Engineer: The site is a long helical stretch of V-type proton ATPase subunit a, from Ecdysozoa, where leucines and phenylalanines lie among charged side chains. How does a two-helix minibinder cover the oily groups while accommodating the charges?

The target: MIGDPPEAPQPREMIDLEATFEKLENELKEVNANAEALKKTFLELTELKHILKQTQQFFDEVCLDSFLS

The starting binder: KKKKLKKLAKKIKKGLKKIEKAIKKLRPYIKEIQDQIKALAEGGDELSKEEKEKKINDPQPKIKALFKVADELEEAAKELIEEAEEIAKD

The two are predicted to dock like this:
Amino acid sequence: MIGDPPEAPQPREMIDLEATFEKLENELKEVNANAEALKKTFLELTELKHILKQTQQFFDEVCLDSFLS
Amino acid sequence: KKKKLKKLAKKIKKGLKKIEKAIKKLRPYIKEIQDQIKALAEGGDELSKEEKEKKINDPQPKIKALFKVADELEEAAKELIEEAEEIAKD
Repeated sequence: MIGDPPEAPQPREMIDLEATFEKLENELKEVNANAEALKKTFLELTELKHILKQTQQFFDEVCLDSFLS
Repeated sequence: KKKKLKKLAKKIKKGLKKIEKAIKKLRPYIKEIQDQIKALAEGGDELSKEEKEKKINDPQPKIKALFKVADELEEAAKELIEEAEEIAKD
């Protein structure tokens, strides 16, 4: 029947603003962590391309040996 | 804005998971192709020249496709890294 009257809304608004900034800060920390993981995957992909280059070279050598025999 | 940050953070997290999953699939597939080439080298003189030619040609399109996939994954990772770093600056 009686709704809650607004008490001291300024402290409540400050608390809501602090909670919002904390959420944003946590989201940014998660983005930074994922960015570091992405850089790691980029290095892994560079490694995989190097392995593919070696695989291609090995295949070329096998092909040459087969034809020269 | 908070909603834009959350959408971008979600996009980056999803993209990371997709790239990690793709790398996990690529590694054993590359190993399988390497083993196939080794079998050709060890199979030596038991096969005719024509049979060796056919077996040798089978790995080449797979190696080419793997280079293309790796290049595409690198570009996707690079784009996500740039987006993540732009958010961190703001």

Analyst: We can compare rounds of binder swaps against the best design so far, the template. All structures and changes in binding here are predictions, not measurements.

Engineer: Round one makes L26->Q, L40->I and E74->D. L26 touches target L48, and L40 target V62. E74 rests on target F42 and L45, hydrogen-bonds to T46 and pairs with K49.

Analyst: The set is predicted to be strongly damaging. Q26 and I40 keep their partners, and D74 keeps the salt bridge but loses F42 and T46. Shorter reach may matter, as may a polar glutamine against leucine.

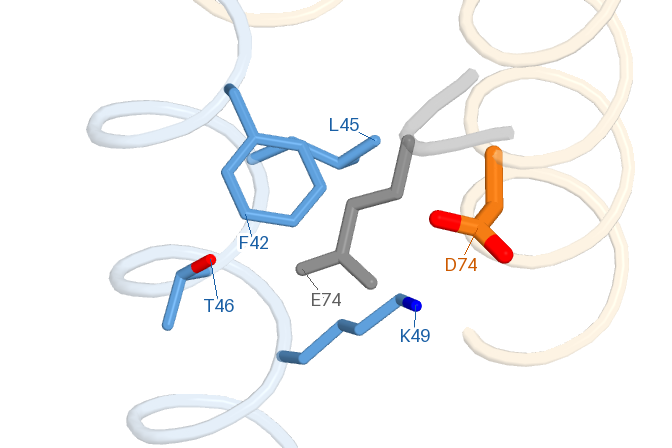
Binder E74->D beside target F42, L45, T46 and K49, with the old side chain gray, the new one orange and target residues blue. Only one of the repeated predictions is pictured each time, with dashes for its possible hydrogen bonds; some don't hold up in repeat predictions, and the text doesn't count them.

Engineer: What about I12->T and R27->A? I12 grazes target V31, N34 and L38, while R27 pairs with target E47 and leans on L48.

Analyst: They are predicted to be tolerated, leaving the template unchanged. T12 hydrogen-bonds to target N34, while A27 gives up the salt bridge. Either both effects are small or they cancel.

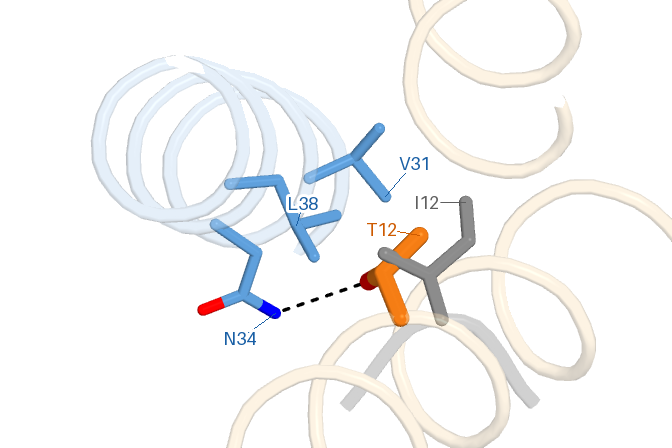
Binder I12->T with target V31, N34 and L38.

Engineer: Next come K6->R, I56->M and I87->V. K6 brushes target E27, I56 sits against target F59 and C63, and I87 just reaches target L28.

Analyst: This round is computed to be favorable and becomes the template. M56 lies against target V62 and C63, R6 meets E27 despite the like charge of nearby K23, and V87 stays peripheral. Flexible methionine may fit this nonpolar patch better, though no swap can be credited alone.

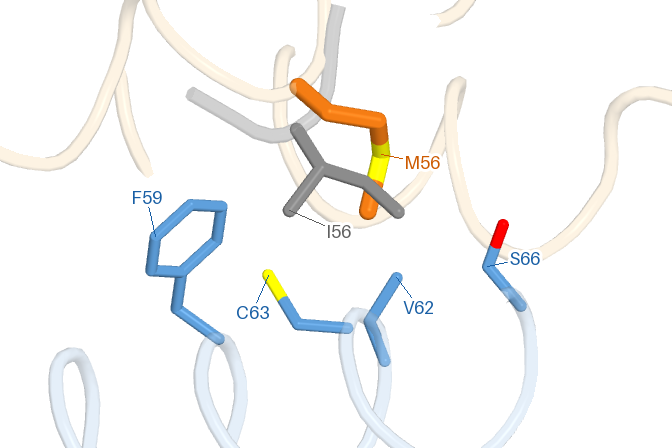
Binder I56->M with target F59, V62, C63 and S66.

Engineer: Consider Q60->M, I63->V and E74->P. Q60 hydrogen-bonds to target Q56 and touches F59, I63 covers target T55, Q56 and F59, and E74 spans target F42 to K49.

Analyst: The prediction is severely damaging, with no reliable bound arrangement to inspect. Proline is the natural suspect, since it lacks the backbone NH that the middle of a helix needs.

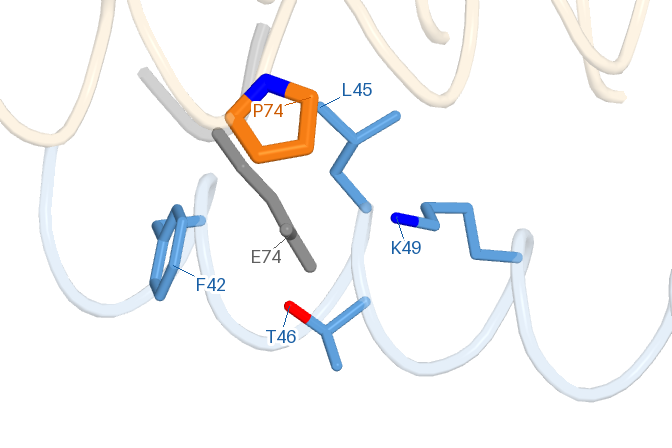
Binder E74->P with target F42, L45, T46 and K49.

Engineer: And K1->S with A70->V? K1 has no lasting contact, and A70 touches target K49.

Analyst: The pair is predicted to be advantageous, so both swaps join the template. S1 stays free, while V70 reaches target L45 and L52 as well as K49. Its added methyl groups plausibly fill space between the leucines, although that swap is not isolated.

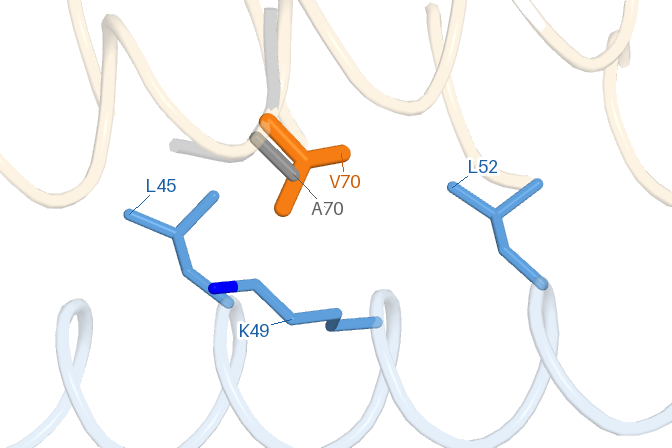
Binder A70->V with target L45, K49 and L52.

Engineer: Now take L5->Y, I19->V and E74->L. L5 covers target L24, E27 and L28, and I19 skims target L38, T41 and L45. E74 still meets target F42, L45, T46 and K49.

Analyst: These are predicted to be tolerated, without displacing the template. Y5 retains only target L28, and V19 meets T41. L74 loses the polar bonds but keeps F42 and L45, suggesting that nonpolar coverage can suffice there.

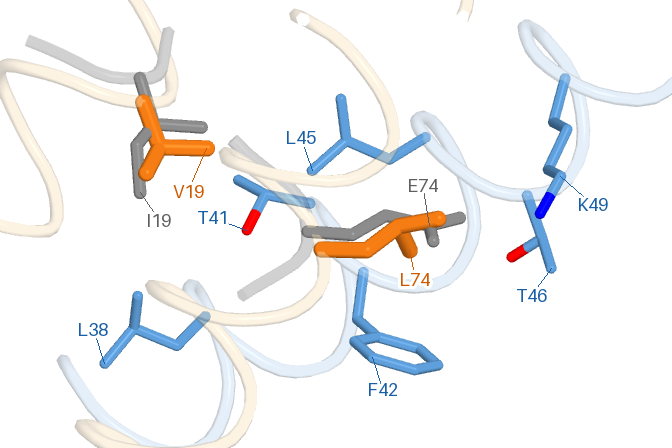
Binder E74->L and I19->V with target L38, T41, F42, L45, T46 and K49.

Engineer: How about E74->V, A77->S and A84->R? E74 has those same partners, A77 lightly touches target L38, T41 and F42, and A84 grazes target V31 and A35.

Analyst: Together they are computed to be unfavorable. V74 holds only target L45, and S77 puts a hydroxyl near oily residues, though R84 gains a hydrogen bond to N32. Like aspartate, valine may be too short to reach F42.

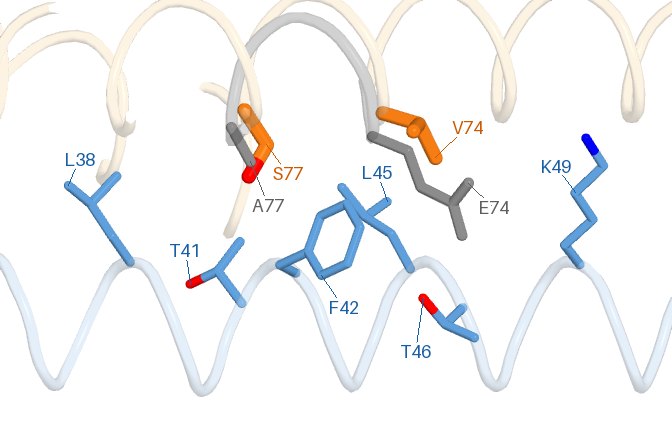
Binder E74->V and A77->S with target L38, T41, F42, L45, T46 and K49.

Engineer: Another round combines Q60->H, L66->K and L80->K. Q60 contacts target Q56 and F59, L66 target L52, and L80 target L38.

Analyst: That is computed to be strongly unfavorable. H60 keeps target F59 but loses the hydrogen bond. Both lysines still lie against the target's leucines, so the likely cost is charge brought into a hydrophobic seam.

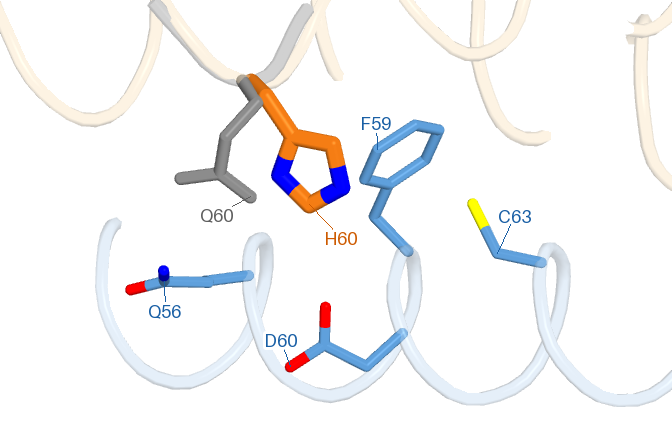
Binder Q60->H with target Q56, F59, D60 and C63.

Engineer: What follows from A9->E, R27->L and P59->M? A9 is in faint contact with target E27 and V31. R27 now pairs with target E44 and touches L48, and P59 rests on target F59.

Analyst: The combination is predicted to be damaging. E9 meets target V31 and E30, where like charges may repel. M59 keeps its partner, and L27 keeps L48 without the salt bridge. That loss is a weaker suspect, since the round with alanine there was tolerated.

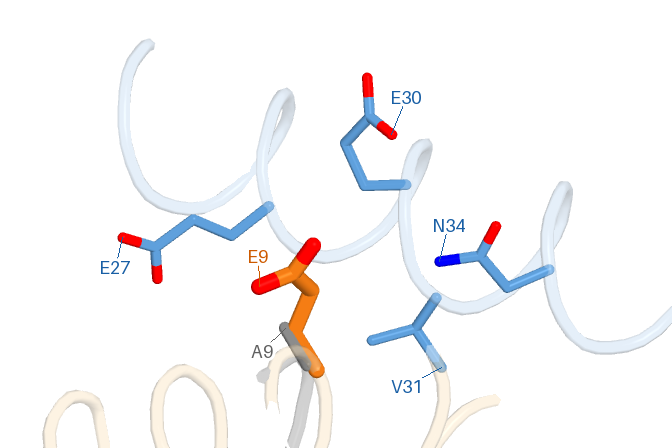
Binder A9->E with target E27, E30, V31 and N34.

Engineer: Take L16->Y, E20->V and M56->V. L16 nestles against target N34, A37 and L38, E20 grazes target T41, and M56 meets target V62 and C63.

Analyst: The computed effect is unfavorable. Y16 and V20 keep the same neighbors, while V56 trades target V62 for F59, as isoleucine had it. Binder I23 also loses target T41. Tyrosine's bulk or methionine's removal could be responsible.

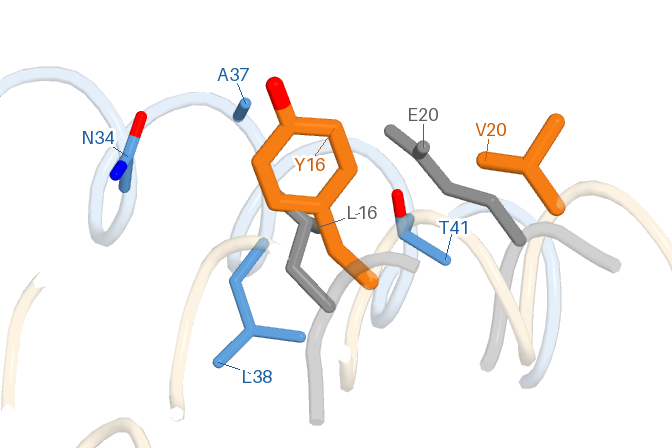
Binder L16->Y and E20->V with target N34, A37, L38 and T41.

Engineer: Then Q60->A and A88->L? Q60 bonds to target Q56 beside F59, and A88 hardly reaches target N32.

Analyst: Predicted binding is about unchanged, and neither is kept. A60 retains target F59, and L88 adds contact with V31 and N32. The lost hydrogen bond seems dispensable, unless the leucine compensates.

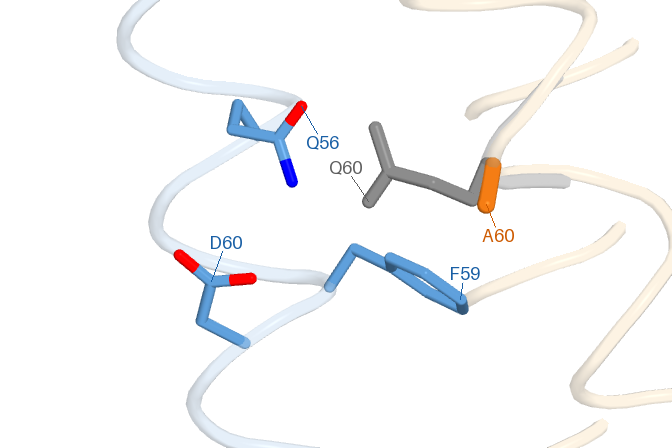
Binder Q60->A with target Q56, F59 and D60.

Engineer: Suppose Q60->A comes with E74->L and E82->N. Q60 and E74 supply the polar bonds to target Q56, T46 and K49, while E82 has no regular partner.

Analyst: This too is predicted to be tolerated, and the template stands. A60 touches target F59, L74 covers F42 and L45, and N82 stays unengaged. With those bonds removed together, close nonpolar fit looks like the more important contribution.

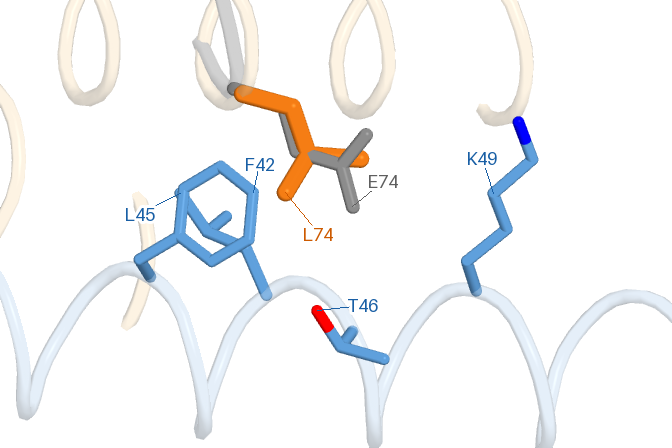
Binder E74->L with target F42, L45, T46 and K49.

Engineer: What of L80->G and K89->A? L80 lies on target L38, and K89 makes no consistent contact.

Analyst: The computed result is neutral, so neither carries forward. G80 nearly loses target L38 and A89 stays free, while binder I19 and A77 gain target T41 and F42. Those gains may compensate, and a gap at 80 may cost less than a charge.

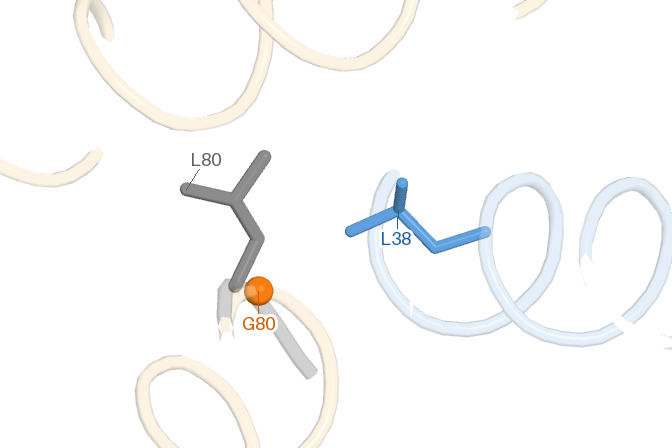
Binder L80->G with target L38.

Engineer: Here is I12->T with K38->I. I12 now sits against target N34, and K38 brushes target F58.

Analyst: Both together are predicted to be tolerated, with the template retained. T12 again hydrogen-bonds to target N34 and also meets L38, while I38 settles on F58. Binder L16 loses N34, so contacts may simply be redistributed.

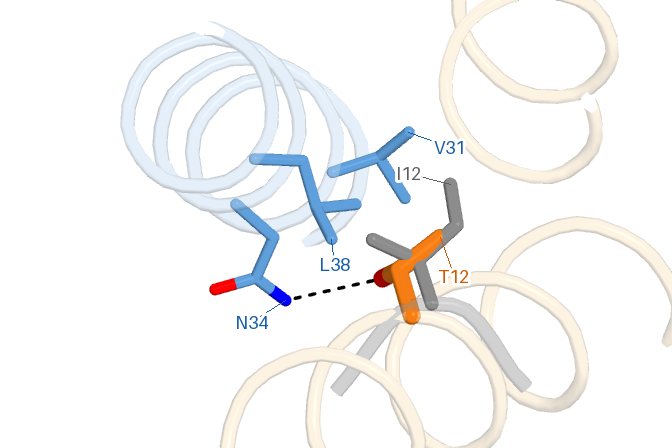
Binder I12->T with target V31, N34 and L38.

Engineer: How do L16->F, A84->P and A88->E fare? L16 contacts target N34, A37 and L38. A84 skims target V31 and A35, and A88 target N32.

Analyst: They are computed to be unfavorable. F16 shifts from target N34 toward T41, which binder I23 loses, as it did with tyrosine. Neither P84 nor E88 holds a contact. The ring may crowd the interface, and proline may distort the second helix.

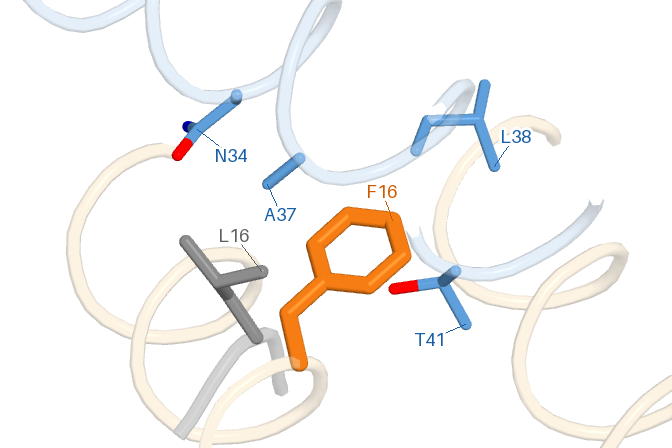
Binder L16->F with target N34, A37, L38 and T41.

Engineer: And L5->Y with K13->S? L5 covers target L24, E27 and L28, while K13 now only grazes target E30 and N34.

Analyst: No appreciable change is predicted. Y5 keeps only target L24 and S13 barely meets N34, while binder A84 and V87 gain target A35 and V31. This end of the interface appears able to adjust.

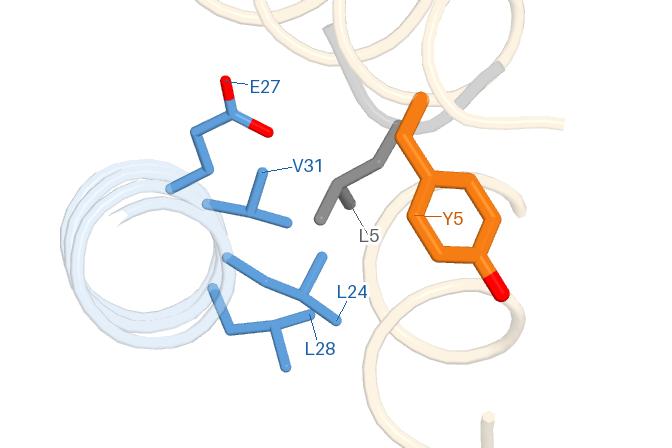
Binder L5->Y with target L24, E27, L28 and V31.

Engineer: Which design comes out best overall?

Analyst: The template from round five, carrying K1->S, K6->R, I56->M, A70->V and I87->V. It is predicted to bind better than the start, with a confidently modelled interface.

Its sequence: SKKKLRKLAKKIKKGLKKIEKAIKKLRPYIKEIQDQIKALAEGGDELSKEEKEKKMNDPQPKIKALFKVVDELEEAAKELIEEAEEVAKD

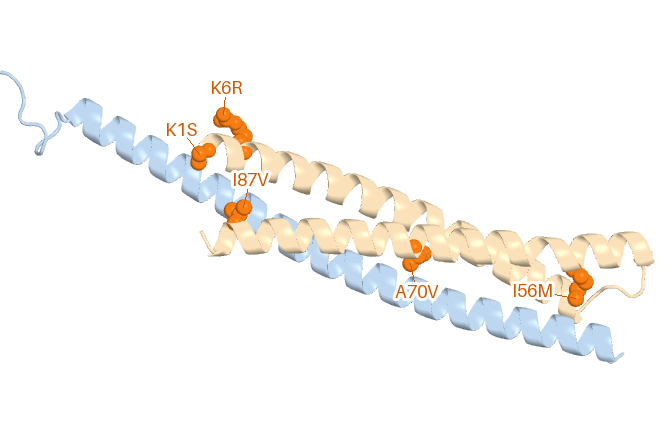
The whole final complex, with the target pale blue, the binder pale orange and side chains that differ from the start as orange spheres.

Engineer: So what does this target want from a binder?

Analyst: The predictions favor a continuous seam of mostly aliphatic side chains. Binder L16 and I81 cover target L38, while binder I23, L26, I30, L66, F67, V70 and L73 enclose target L45, L48 and L52. Binder I37, M56 and I63 serve the patch around target F59 and V62. Methionine at 56 and valine at 70 both arrive in favorable rounds, and 74 seems to need the reach of glutamate or leucine toward target F42.

Binder D71 and E85 pair with target K49 and K39, but the polar bonds from binder 27, 60 and 74 appear expendable. Since swaps come in groups, the cautions are inferences: avoid new prolines in the second helix, lysines at 66 and 80, aromatic rings at 16, short side chains at 74 and an acid facing target E30.